The starting design was a 126-residue nanobody (VHH) modelled against a DUF4258 domain-containing protein from Cyanobacteriota, and it sat on that target mainly through CDR3.

Target: MKLSKILHSLVEKDAKIVAIPEFIIAGTYHDENHAQRRMQQRAINVNMIRVALAYGKYQFHSHARTWTLLDKCLKNTIYDSLIDDLRGLRIIAPIDKEEKCLFITTVYWDFKLAN

Starting nanobody: QVQLVESGGGLVQAGGSLRLSCAVSGRTARYRAVGWFRQAPGKEREFVAGISSDGRSTYVADSAKGRFTISRDNAKNSVYLQMDSLKPEDTALYYCAASGLPLSPDMPDPYNYQYWGQGTQVTVSS

Backbone model:
Amino acid sequence: MKLSKILHSLVEKDAKIVAIPEFIIAGTYHDENHAQRRMQQRAINVNMIRVALAYGKYQFHSHARTWTLLDKCLKNTIYDSLIDDLRGLRIIAPIDKEEKCLFITTVYWDFKLAN
Amino acid sequence: QVQLVESGGGLVQAGGSLRLSCAVSGRTARYRAVGWFRQAPGKEREFVAGISSDGRSTYVADSAKGRFTISRDNAKNSVYLQMDSLKPEDTALYYCAASGLPLSPDMPDPYNYQYWGQGTQVTVSS
Repeated sequence: MKLSKILHSLVEKDAKIVAIPEFIIAGTYHDENHAQRRMQQRAINVNMIRVALAYGKYQFHSHARTWTLLDKCLKNTIYDSLIDDLRGLRIIAPIDKEEKCLFITTVYWDFKLAN
Repeated sequence: QVQLVESGGGLVQAGGSLRLSCAVSGRTARYRAVGWFRQAPGKEREFVAGISSDGRSTYVADSAKGRFTISRDNAKNSVYLQMDSLKPEDTALYYCAASGLPLSPDMPDPYNYQYWGQGTQVTVSS
């Protein structure tokens, strides 16, 4: 079964996903291809991003927010069997005070951070 | 959030034309791509055509090339599917969908779309 279909079926029944803000990949800014290039190097679908926003290790910086899917973030969740498919996904978004929509500037795989 | 409402479906004779409309409500900065999909009874959803939110890039499935055209009206925040030379095989429930992901060759996958309309029925009689 295709990973995107399996992931969709899990996400549909996951109440934590409902709480995630809407998001877009901000490929139309000055670095308009930054996030798109990283996604094109390894296929990243919308539900992988949702899982990272809901379960990823969140870190707050002075001008950015980050989420990183570590193995321990997924262990003992409904995504446990998908750890090999999801580990190392990292999301970077700026701080946005007014928006209910998350403007993601960077999405990429960083396997050295997967622990 | 982004909401989509399709219209323009109906009954048409083979060889005829229809124009489907997708009214996209919500801020235009909240999606990157709009796609049209269709689903015939007993079949999975099939990608028909997609357009970037700025209208600069389009993508049309092989089954629709030369017959269907996707376009966008930024003033009305609407996406259109012009369907010409319709065949009975085009009979399906047609959905528009929107994604926060940019339009790319991977966008025929319906699981890359976050927002879906309710669908509009197109029936092509012989």

All structures and outcomes here were computed rather than measured, with each effect judged by comparing predicted interfaces. Numbering runs sequentially along each chain and follows no antibody scheme.

Early in CDR3, G100 made a backbone-to-backbone hydrogen bond with I25 on a target strand, and L101 and P102 lay against the same residue. Further along the loop, D109 and Y111 met the target's N-terminal helix, while N112 and Q114 reached target V46. CDR1 contributed through R30 and R32, and framework E44 formed a salt bridge with target K5.

## Step 1: Y111I/Q114Y

The Y111I/Q114Y variant was predicted to bind the target far worse than the starting design. Binder Y111 had rested against S4, K5 and H8 of the target helix, and Q114 against target F23 and V46. The variant could not be placed reliably, so its contacts were unknown. Losing a broad ring at 111 or adding bulk at 114 could each have been responsible.

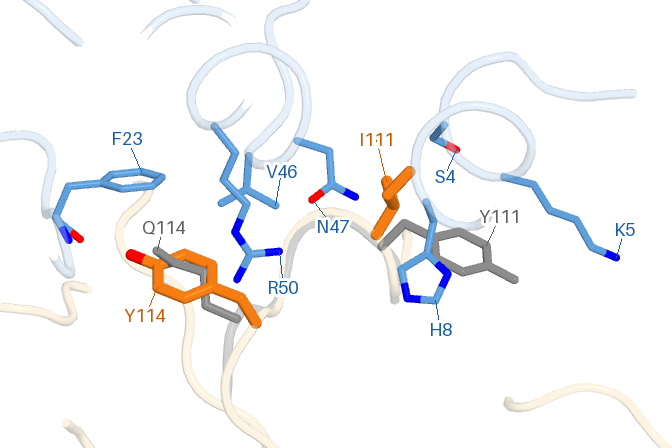
Y111I/Q114Y laid onto the earlier pose near target S4, K5, H8, F23 and V46, with old side chains in gray, new ones in orange and target residues in blue. These views use one predicted model apiece and draw its polar contacts as dashes; the description keeps to bonds found in a majority of the models.

## Step 2: D109S/Y113I

Within the binder, the D109S/Y113I change sharply decreased predicted affinity. D109 had hydrogen-bonded to target S4, which a shorter serine might not reach. Binder Y113 had no consistent contact with the target, though it may have supported the shape of CDR3. No dependable pose emerged to separate these explanations.

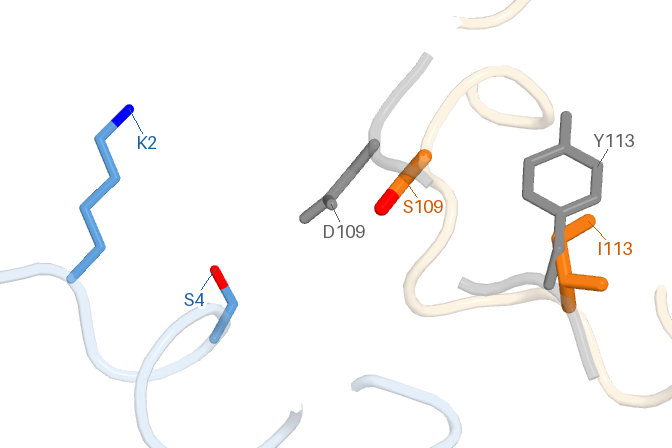
The D109S/Y113I mutations, shown with target K2 and S4.

## Step 3: R30G

The R30G variant's computed affinity for the target decreased. In CDR1, R30 had formed a salt bridge with target E99, and with glycine there the binding mode became uncertain. Glycine removes the positive charge and also makes a backbone more flexible, so the cost may have come from the lost ion pair, a looser loop, or both.

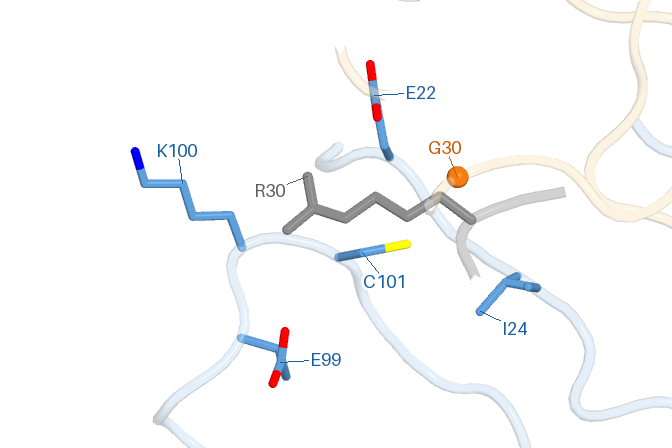
R30G beside target E22, I24, E99, K100 and C101.

## Step 4: Y31R/Y111M

Y31R/Y111M probably impaired binding, and by a wide margin in the prediction. Binder Y31 had only grazed target I24, whereas Y111 had lain along the N-terminal helix. Neither new side chain could be located with confidence. Flexible methionine may be a poor substitute for a flat ring, but the mutation at 31 also put three arginines in a row in CDR1, so the blame could not be assigned.

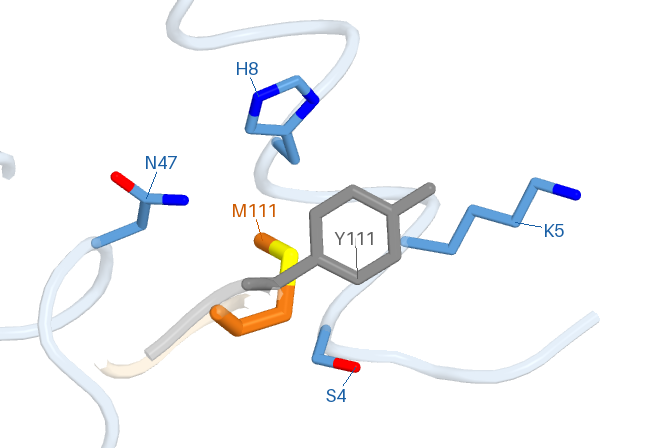
Y111M laid onto the earlier pose, with target S4, K5, H8 and N47.

## Step 5: D109Q/Y111I

What D109Q/Y111I did, basically, was greatly reduce predicted binding. It altered both CDR3 residues that met the N-terminal helix, replacing the carboxylate that bonded to target S4 and the ring that covered target S4, K5 and H8. The variant had no trustworthy pose, so a weakened hold on that helix was only an inference.

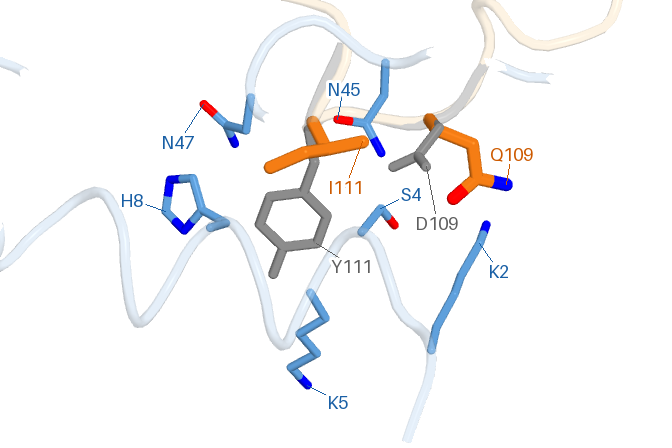
D109Q/Y111I superimposed on the earlier pose, near target K2, S4, K5 and H8.

## Step 6: Y111T/N112G

The Y111T/N112G variant bound the target far worse in the model. Next to Y111 and its helix contacts, binder N112 had leaned on target N45 and hydrogen-bonded to the backbone of target V46. Threonine offers much less surface than tyrosine, and glycine has no side chain, so two adjacent footholds may have gone together. The new arrangement was too uncertain to check this.

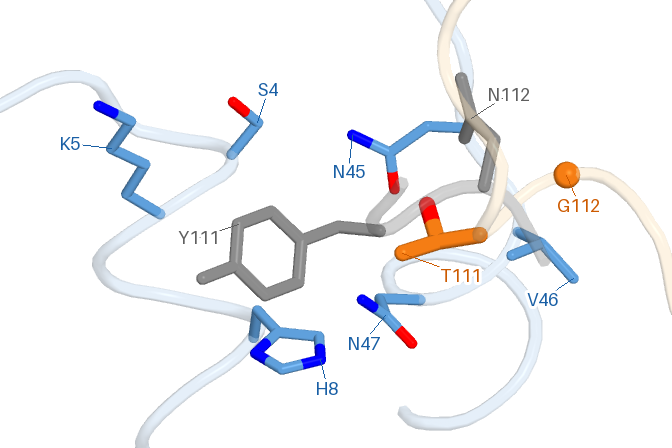
Y111T/N112G with target S4, K5, H8, N45, V46 and N47.

## Step 7: P102V

The P102V change decreased the binder's expected affinity for the target. P102 had sat against target I25 and Q36, and the valine variant did not settle into a clear position. Valine is also small and nonpolar, which suggests that proline's ring shape or its restraint on the CDR3 backbone was what mattered.

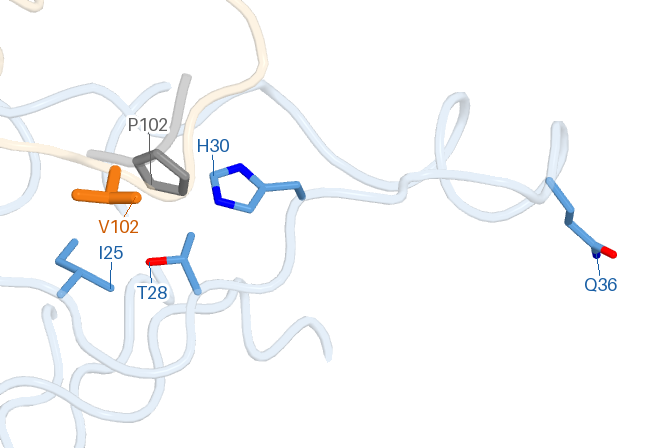
P102V among target I25, T28, H30 and Q36.

## Step 8: G100F/Y113T

The G100F/Y113T variant's predicted affinity fell steeply, leaving the starting sequence as the best design so far. Binder G100 had come close enough to target I25 for their backbones to hydrogen-bond, and a phenyl ring may not have fitted there. However, Y113 was also replaced, as in step 2, so lost support within the loop was plausible too. There was no reliable pose to decide between them.

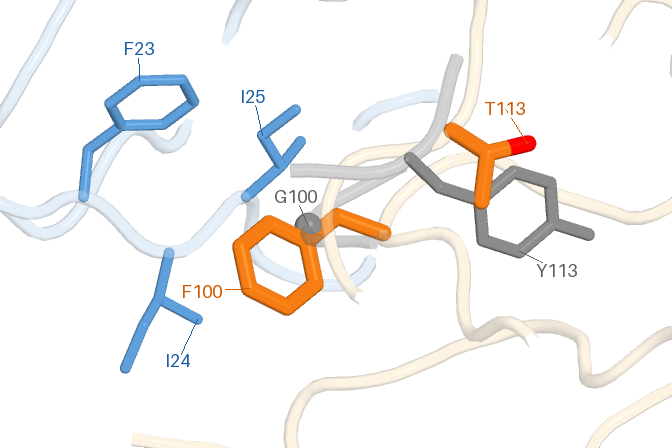
G100F/Y113T shown with target F23, I24 and I25.

## Step 9: G100S/L101M

G100S/L101M probably improved binding, with a large predicted gain, and the variant became the best design so far. S100 kept the backbone hydrogen bond to target I25, added one to the backbone of target F23, and nestled against that residue. Serine suits such a spot because it is small and can satisfy an exposed backbone group on a strand.

Binder L101 had touched target I25, M39, N45 and V46. M101 kept I25 and V46 but exchanged the others for I44 and I49, suggesting that its unbranched chain fitted this hydrophobic patch well. Elsewhere, binder Y115 lost its hydrogen bond and packing with target E22. Neither mutation was tried alone, so the credit belonged to the pair.

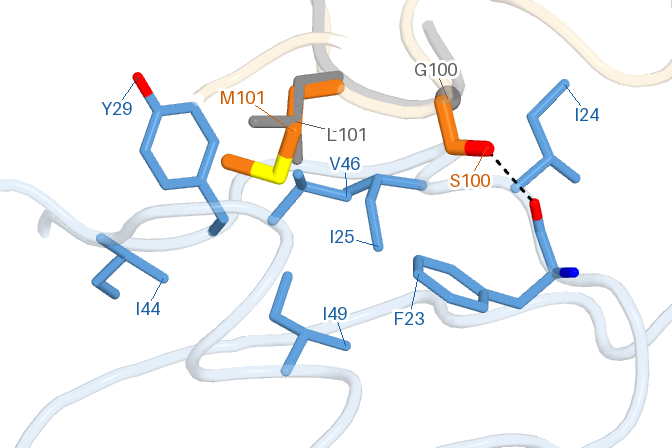
G100S/L101M with target F23, I25, I44, V46 and I49.

## Step 10: Y31W

Added on top of G100S/L101M, what Y31W did was boost modelled binding, and it was carried forward. Tryptophan only brushed target I24, just as tyrosine had, so its own contacts did not explain the gain. The differences lay elsewhere: binder T28 gained a hydrogen bond to target E22 and contact with target K100 and C101. Meanwhile, binder R30, D106 and Q114 lost contact with target C101, A43 and V46, respectively. The larger ring may have acted indirectly by shifting CDR1.

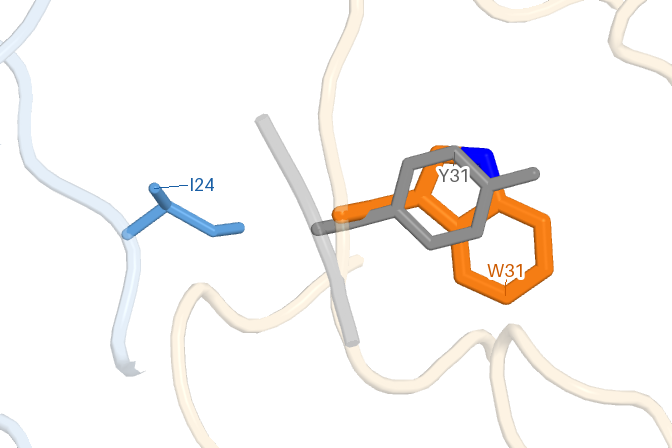
Y31W next to target I24.

## Step 11: W31Y/R32Y

The W31Y/R32Y variant was predicted to bind better than the step 10 design and replaced it as the best design so far. Binder R32 had lain against target I24 and hydrogen-bonded to the backbone of target I25. Y32 kept the I24 contact and instead bonded to target E22, resting against it as well. The restored Y31 now pressed on target I24 and F103. Binder Q114 regained target V46, while R30 lost its contact with target I24.

Because W31Y undid the previous mutation, this sequence differed from the step 9 design only by R32Y, which pointed to that change as the useful one. Tyrosine plausibly suited the site by offering a ring to the isoleucine and a hydroxyl to the glutamate.

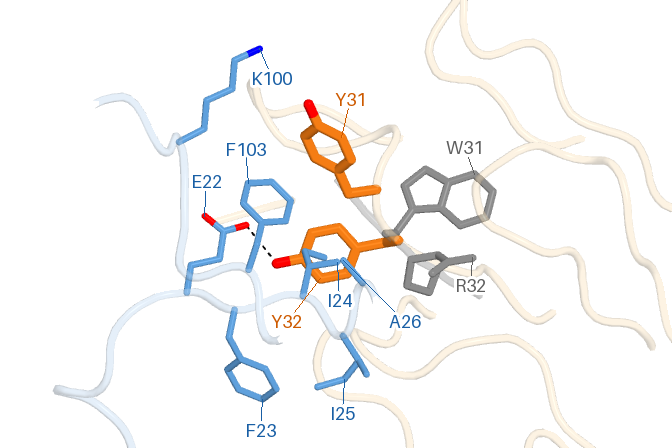
W31Y/R32Y with target E22, I24, I25 and F103.

## Step 12: R27E/M101F

Within the binder, the R27E/M101F change decreased computed affinity relative to the step 11 design and was dropped. R27 had touched target K100 and hydrogen-bonded to its backbone, and E27 stayed in contact but traded that bond for a salt bridge. Binder M101 by then touched just target V46 and I49, while F101 also reached I25, I44 and N45.

These contacts looked favorable and did not explain the decline. An exposed salt bridge often gains little over interacting with water, and a rigid ring may have fitted less comfortably than methionine, but neither idea was tested separately.

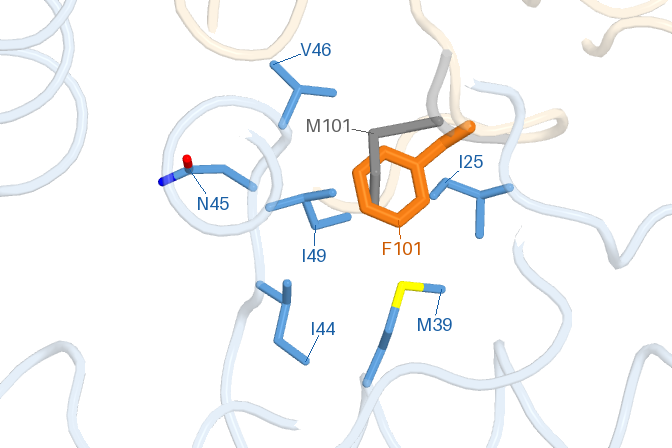
M101F among target I25, M39, I44, N45, V46 and I49.

## Step 13: P105I/Y111R

The P105I/Y111R variant's predicted affinity decreased greatly. In the best design so far, Y111 covered target S4, K5 and H8 and made a backbone hydrogen bond to target N47, while P105 had no lasting target contact. The variant's placement was unreliable. Arginine may have been unwelcome near the target's lysines, and removing the proline may have loosened CDR3.

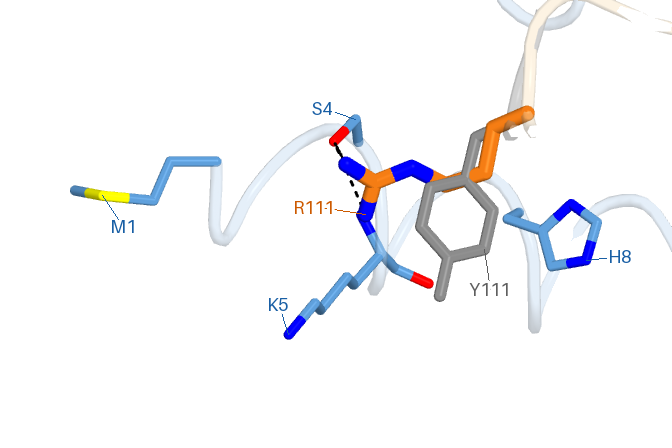
Y111R near target M1, S4, K5 and H8.

## Step 14: Y111V

Going by the prediction, Y111V probably impaired binding. V111 kept the contact with target H8 and the backbone hydrogen bond to target N47, but no longer reached S4 or K5. Binder D109 also lost its hydrogen bond to target S4. This step isolated position 111, and it suggested that a short, branched side chain could not span the helix surface as tyrosine had.

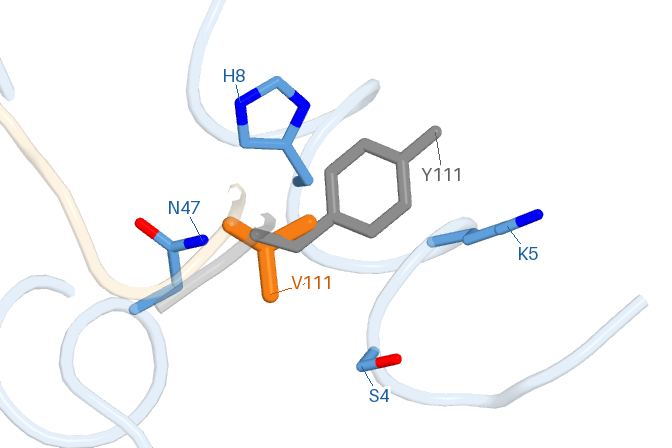
Y111V with target S4, K5, H8 and N47.

## Step 15: S57M/Y111R

What S57M/Y111R did was reduce predicted binding severely. Binder position 57, in CDR2, made no regular target contact before or after. R111 still lay along target S4, K5 and H8 and even hydrogen-bonded to S4, but the backbone bond to target N47 was gone, as was the bond from binder D109 to S4. Arginine was the likelier culprit, though it was never tried alone. If so, reaching the helix was not enough, perhaps because it brought a positive charge close to target K5.

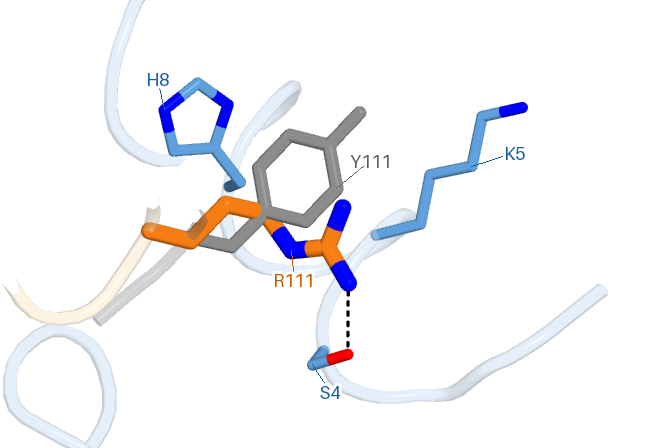
Y111R beside target S4, K5 and H8.

## The final design and what the target wants

The best design overall came from step 11. It carried R32Y/G100S/L101M and was predicted to bind far better than the start, with a confidently modelled interface.

Final nanobody: QVQLVESGGGLVQAGGSLRLSCAVSGRTARYYAVGWFRQAPGKEREFVAGISSDGRSTYVADSAKGRFTISRDNAKNSVYLQMDSLKPEDTALYYCAASSMPLSPDMPDPYNYQYWGQGTQVTVSS

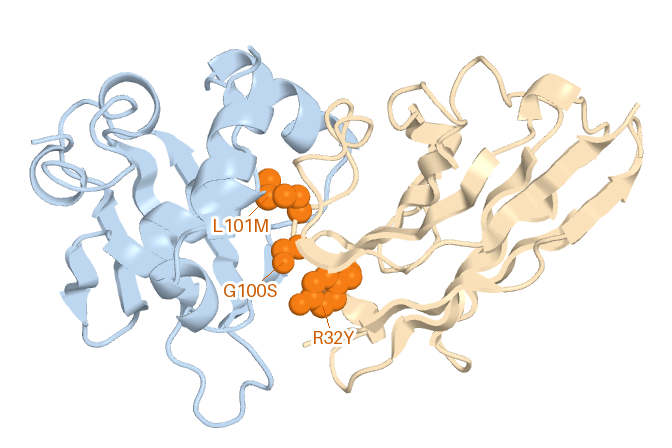
The whole final complex, with the target in pale blue, the binder in pale orange and side chains that differ from the start as orange spheres.

The predictions favored a binder that held three areas of this target. Along target E22 to I25, they favored tyrosines at binder positions 31 and 32, a small hydrogen-bonding serine at 100 and proline at 102. Around target V46 and I49, they favored a flexible, hydrophobic methionine at 101, at least in partnership with S100, while binder N112 bonded to the target backbone. At the N-terminal helix, they favored tyrosine at 111, with acidic D109 alongside to engage target K2 and S4.

The clearest thing to avoid was replacing binder Y111, since every variant that did so had weaker predicted binding, although only valine was tested alone. Glycine at 30 and valine at 102 were each unfavorable in the starting design. Phenylalanine at 100 or 101 and the loss of Y113 also appeared only in poorer designs, but always alongside another mutation, so those warnings were less certain.